User: The target is a bacterial acylphosphatase: MKRFRCYFSGRVQGVGFRFYVERAALGFPGLTGFVRNLADGRVEVVAEAEGPVLDAFLEALRGGDLGRNVRRLEVLEEKATGAFADFRITF
The starting nanobody, numbered sequentially along its chain, is: QVQLVESGGGLVQVGGSLRLSCVVSGSRSNLKFMGWYRQAPGKRREMVADILGEKSKLYAGSVKGRFTISRDNAKKTSYLQMNNVKPEDTGVYYCRLFDGGWYWGQGTQVTVSS

Here is the predicted structure of the unmutated complex.
Amino acid sequence: MKRFRCYFSGRVQGVGFRFYVERAALGFPGLTGFVRNLADGRVEVVAEAEGPVLDAFLEALRGGDLGRNVRRLEVLEEKATGAFADFRITF
Amino acid sequence: QVQLVESGGGLVQVGGSLRLSCVVSGSRSNLKFMGWYRQAPGKRREMVADILGEKSKLYAGSVKGRFTISRDNAKKTSYLQMNNVKPEDTGVYYCRLFDGGWYWGQGTQVTVSS
Repeated sequence: MKRFRCYFSGRVQGVGFRFYVERAALGFPGLTGFVRNLADGRVEVVAEAEGPVLDAFLEALRGGDLGRNVRRLEVLEEKATGAFADFRITF
Repeated sequence: QVQLVESGGGLVQVGGSLRLSCVVSGSRSNLKFMGWYRQAPGKRREMVADILGEKSKLYAGSVKGRFTISRDNAKKTSYLQMNNVKPEDTGVYYCRLFDGGWYWGQGTQVTVSS
């Protein structure tokens, strides 16, 4: 069980990216966390899952039509805490 | 439009083997994120096996060592090899794919009889 804190830069707000992240996340086994817009124009994704699931999730987010909007992805690994019951869009 | 069609379900005796197939049409992906789920009557749909990108696979604990997921990207087909089946493996088996969203097939019935 790991936690990734991810920052997506590029054309990622106002284009449906958070909904795409949520849609993807709901299908990955045991993945919990949240996605939100940041005031600086980035999107923040925090996710907890087994390492291979997290890697696959990020690969899926970089793919597809909206993945091409991402200019930069920063990933910080943190200690998983089990703090999330599901995956949600927050504000 | 992405479509998934399962086949290969049917009646199988306890301890027997069965191979399910899922043919994908309308997708340009390499089937990187696809899997098999099942649903028994009165139960929630549960993960059986998932392909997670190019190298990783995940199995439910109840099927580890008995079931194997695989894919043939040239045929756009995923397979679930079910060995040493048990009564609790009875249910409708669905394949699914992530390709910009999650897509599901209509399911194929597997019935394990003694």
Every structure and binding outcome here is a prediction from a modelled interface, not a measurement.

What happens with R to M at position 96 of the binder?

Advisor: R96, in CDR3, rests on the target's G27 and hydrogen-bonds to its backbone. The substitution brings a large predicted loss. No reliable binding pose emerges, perhaps because methionine cannot donate that bond.

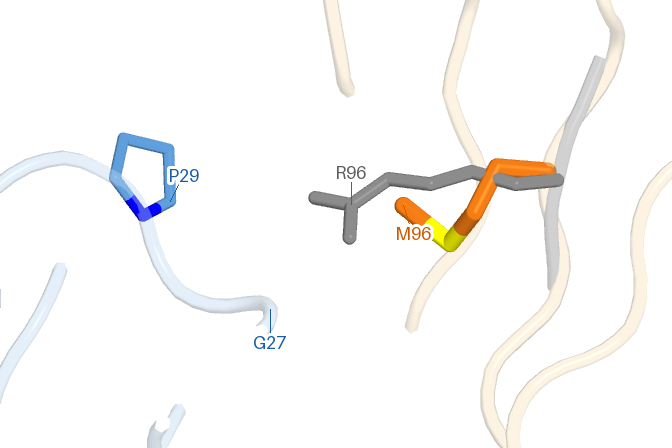
R to M at 96, overlaid on the parent's pose near G27 and P29, with the old side chain gray, the new orange and target residues blue. The close-ups each come from a single predicted structure, whose polar contacts are dashed; the discussion ignores those that don't recur across predictions.

User: And F to M at position 98?

Advisor: F98, also in CDR3, lies against the target's helical residues Y20, A24 and A60. The modelled interaction gets much weaker. The binder finds no convincing placement, suggesting that a flexible chain cannot replace the flat ring.

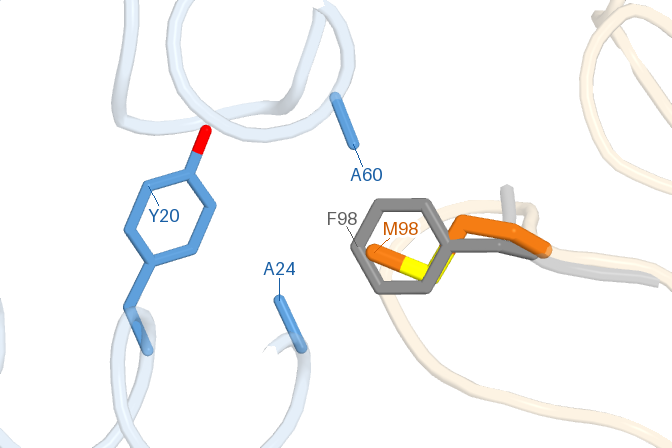
F to M at 98, with target Y20, A24 and A60.

User: What about R to Y at position 96?

Advisor: This replaces the arginine bonded to the target's G27, and is predicted to be very damaging. The pose is again uncertain; tyrosine probably lacks arginine's flexible reach to that backbone.

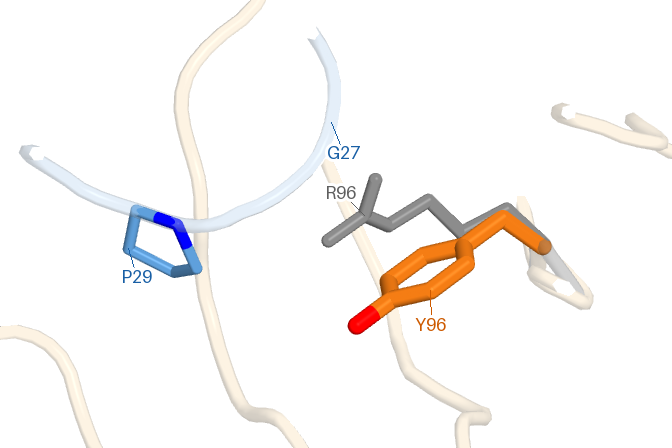
R to Y at 96, overlaid on the parent's pose near target G27 and P29.

User: How does L to I at position 52 fare?

Advisor: L52, in CDR2, sits against the target's P52, V53 and A56. The variant comes out far behind in the prediction. Isoleucine touches the same three residues, so the contacts do not explain why.

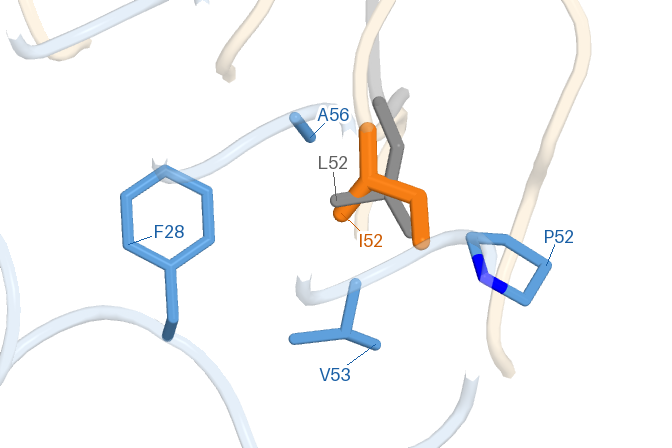
L to I at 52, with target F28, P52, V53 and A56.

User: And G to N at position 100?

Advisor: G100, in CDR3, only grazes the target's Y20 and R23. This step is a predicted gain and becomes the parent sequence. N100 meets the target's G64 and hydrogen-bonds to both the backbone and side chain of D65, while its own backbone bonds to R23. These new polar links likely anchor the loop.

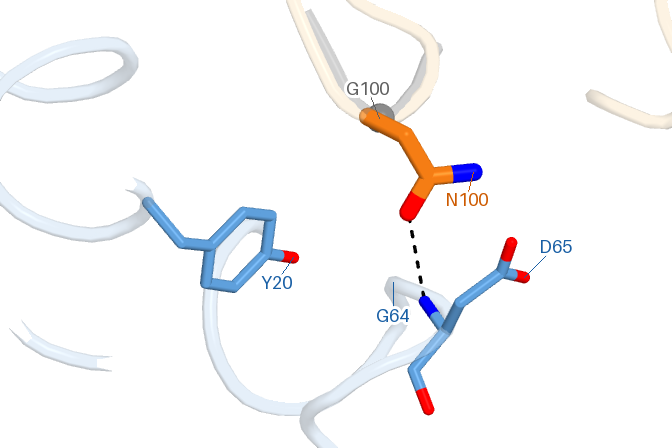
G to N at 100, with target Y20, G64 and D65.

User: What does D to E at position 50 do?

Advisor: D50, in CDR2, just brushes the target's P29. The substitution is predicted to be tolerated, with no real change, and is not kept. The longer acid hardly reaches P29 either.

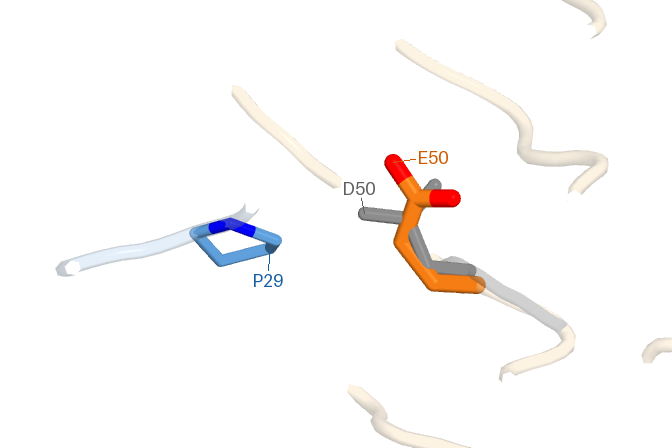
D to E at 50, with target P29.

User: And F to N at position 98?

Advisor: In the current parent, F98 covers the target's A24 and A60. The variant is predicted to bind far more weakly. It has no dependable pose, plausibly because a small polar amide suits these nonpolar alanines poorly.

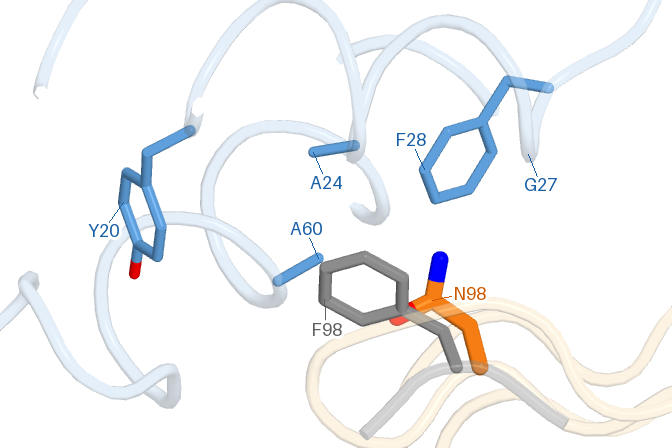
F to N at 98, with target Y20, A24, G27, F28 and A60.

User: What about D to E at position 50 with N to S at position 100?

Advisor: D50 skims the target's P29, while N100 engages R23, G64 and D65. The pair gives a predicted loss. E50 makes no lasting contact, and S100 keeps only the backbone bond to R23. Since E50 alone is neutral, serine's failure to reach D65 is the likely cause.

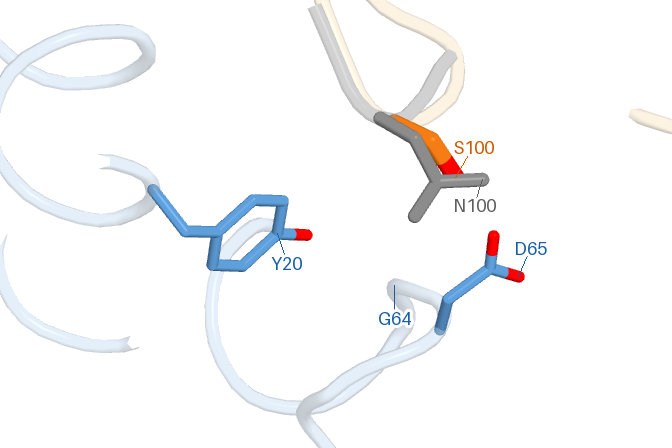
N to S at 100, with target Y20, G64 and D65.

User: And F to W at position 98?

Advisor: F98 rests on the target's A24 and A60. The prediction is about level, so the parent stays. Tryptophan also reaches Y20 and R23, showing room for a larger ring, though without evident benefit.

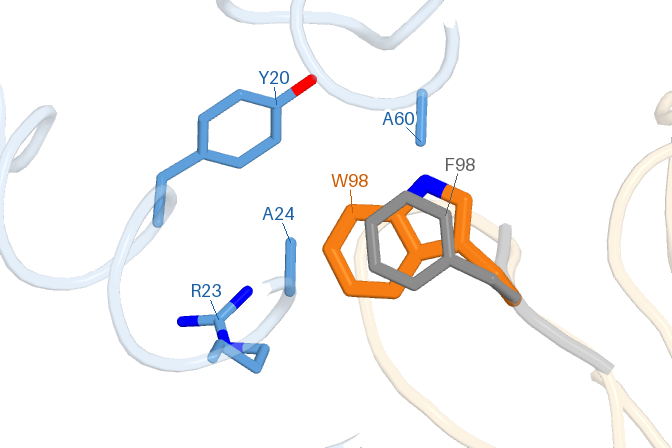
F to W at 98, with target Y20, R23, A24 and A60.

User: What if F to W at position 98 comes with G to F at position 101?

Advisor: Alongside F98 on the two alanines, G101 in CDR3 scarcely meets the target's R23. The modelled interaction gets stronger, and both substitutions carry forward. F101 lies against R23, and W98 adds a hydrogen bond to the A60 backbone to its wider coverage. As W98 alone is neutral, F101 probably helps, whether independently or together with it.

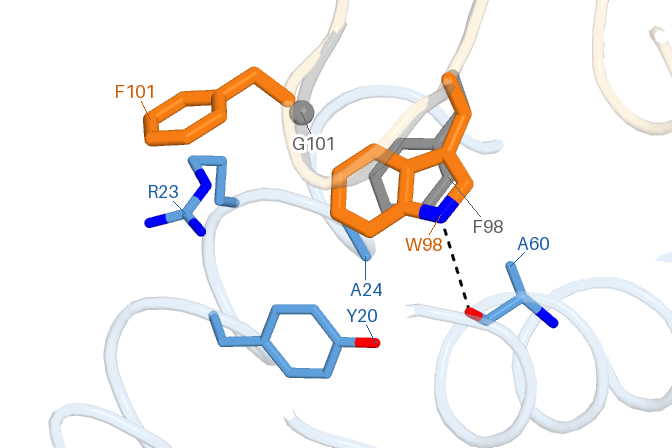
F to W at 98 and G to F at 101, with target Y20, R23, A24 and A60.

User: And S to T at position 56?

Advisor: S56, in CDR2, lightly touches the target's P52. The substitution is predicted to be advantageous and joins the parent sequence. The contacts offer no explanation: T56 is equally peripheral, while the binder's L52 loses its packing on A56, and L58 its packing on P29.

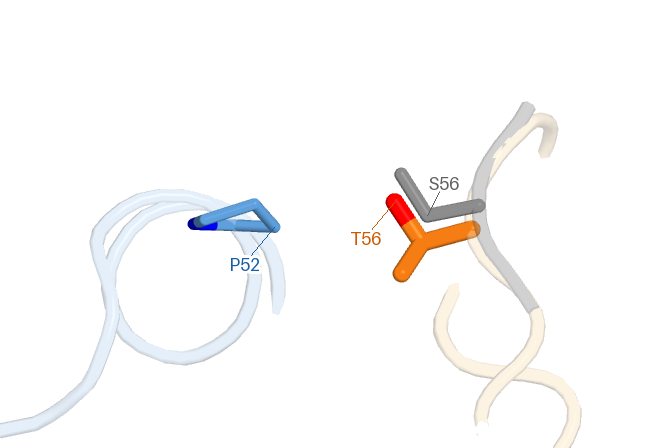
S to T at 56, with target P52.

User: How about K to R at position 32?

Advisor: K32, in CDR1, forms a salt bridge with the target's E59. Predicted binding is essentially unchanged, and lysine stays. Arginine preserves the bridge, so either positive side chain seems to serve.

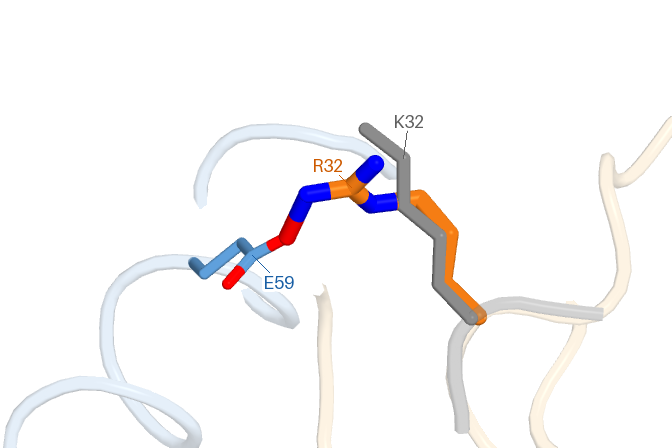
K to R at 32, with target E59.

User: And L to T at position 52 with L to Y at position 58?

Advisor: L52 now leans on the target's F28, while L58, also in CDR2, grazes P29 and V53. The result is a large predicted loss. The binder shifts, putting T52 on E59 and Y58 on D55, A56 and E59. Losing K32's salt bridge and the contact between the binder's F33 and F28 may account for it, but neither substitution can be singled out.

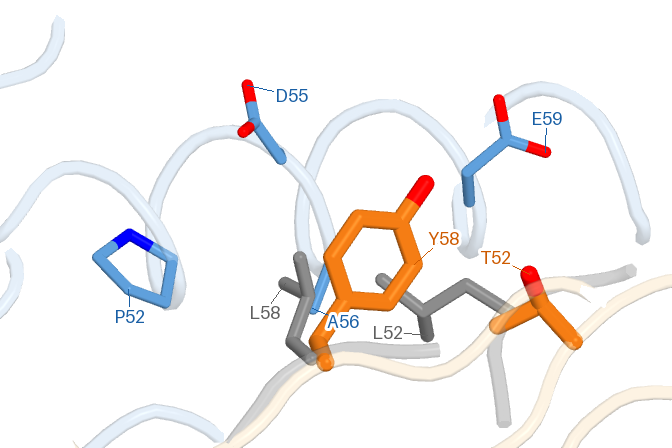
L to T at 52 and L to Y at 58, with the old binder overlaid on the new pose near target P52, D55, A56 and E59.

User: What about F to V at position 33 with E to Y at position 54?

Advisor: F33, in CDR1, spans the target's F28, A56, E59 and A60, while E54 in CDR2 sits near the like-charged E59. This variant is predicted to bind much more weakly. The pose moves, V33 retains only E59 and A60, and Y54 finds no stable partner. Lost nonpolar packing may outweigh any relief of repulsion, though the two effects are not separated.

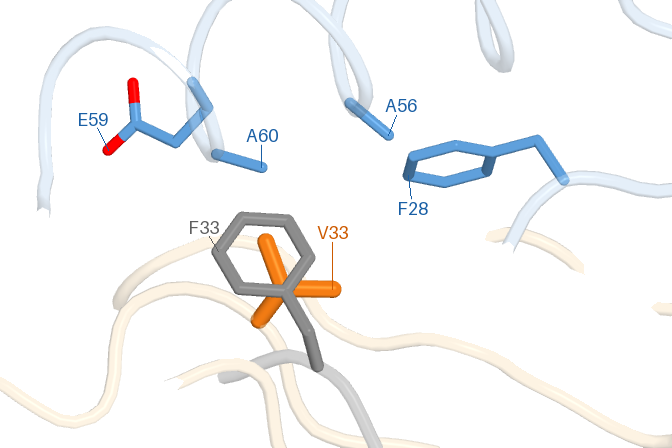
F to V at 33, with target F28, A56, E59 and A60.

User: And W to V at position 98?

Advisor: W98 covers the target's Y20, R23, A24 and A60 and bonds to the A60 backbone. Valine is predicted to be severely damaging. No trustworthy pose remains, as with methionine and asparagine, which suggests that this site needs an aromatic ring.

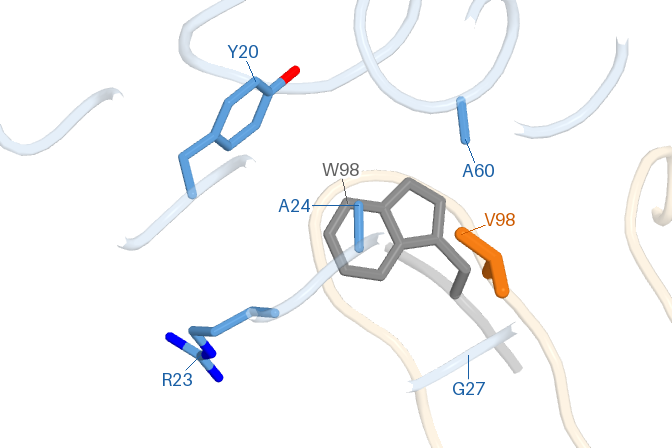
W to V at 98, with target Y20, R23, A24, G27 and A60.

User: What about G to H at position 53 with N to H at position 100?

Advisor: G53, in CDR2, brushes the target's E59, and N100 bonds to R23 and D65. The pair falls far behind in the prediction. H53 stays marginal, while H100 touches Y20 and G64 and keeps the backbone bonds but loses the one to D65's side chain. W98's bond to A60 and F33's packing on F28 also disappear. Either histidine could be responsible.

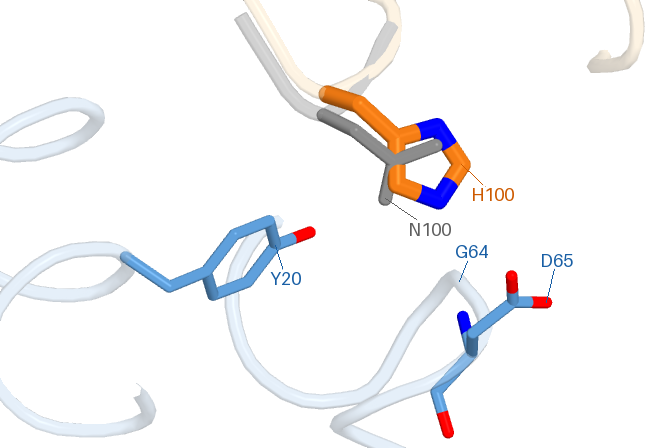
N to H at 100, with target Y20, G64 and D65.

User: And N to D at position 100?

Advisor: N100 hydrogen-bonds to the target's R23 and to D65's backbone and side chain. The modelled interaction gets weaker, so asparagine stays. Aspartate keeps the backbone bonds but sets a negative charge beside D65, likely trading a hydrogen bond for repulsion. W98 also loses its bond to A60.

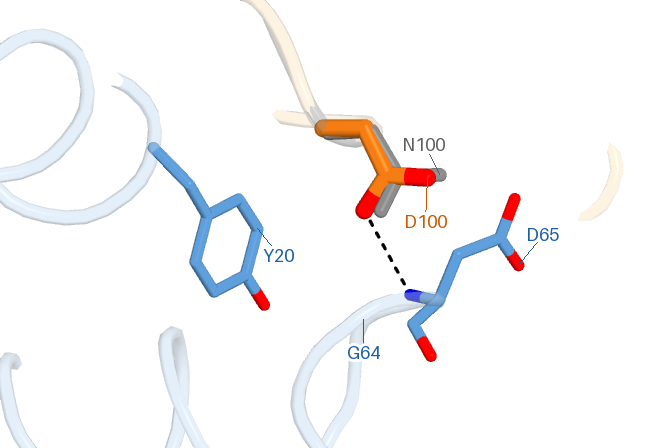
N to D at 100, with target Y20, G64 and D65.

User: Which design is best overall, and what does this target want?

Advisor: The best carries S to T at position 56, F to W at position 98, G to N at position 100 and G to F at position 101. It is predicted to bind far more tightly than the start, with a confidently modelled interface: QVQLVESGGGLVQVGGSLRLSCVVSGSRSNLKFMGWYRQAPGKRREMVADILGEKTKLYAGSVKGRFTISRDNAKKTSYLQMNNVKPEDTGVYYCRLWDNFWYWGQGTQVTVSS

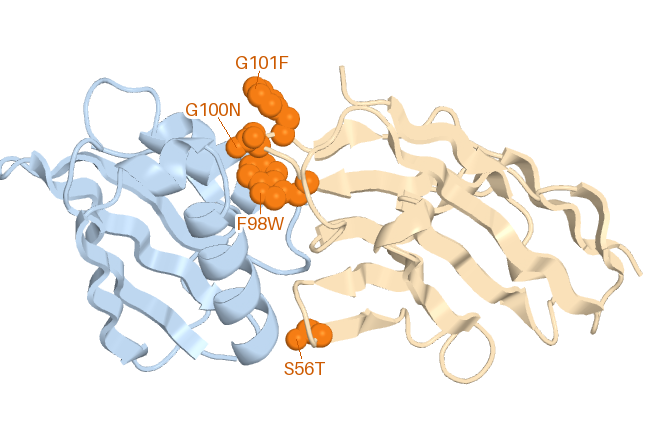
The final complex, target pale blue and binder pale orange, with side chains that differ from the start as orange spheres.

The predictions favor an interface led by CDR3. They call for arginine at binder position 96 to reach the target's G27 backbone, an aromatic ring at 98 over A24 and A60, and a neutral amide at 100 to bond with D65. Phenylalanine at 101 against R23 is favored alongside W98. The binder's W102, never varied, bonds to the R23 and A24 backbones and rests on G27 and F28.

Outside CDR3, the favored designs keep a positive charge at 32 facing the target's E59, and F33 and L52 against F28. Threonine at 56 helps for unclear reasons. The predictions argue against non-aromatic residues at 98, methionine or tyrosine at 96, serine or an acid at 100, and isoleucine at 52.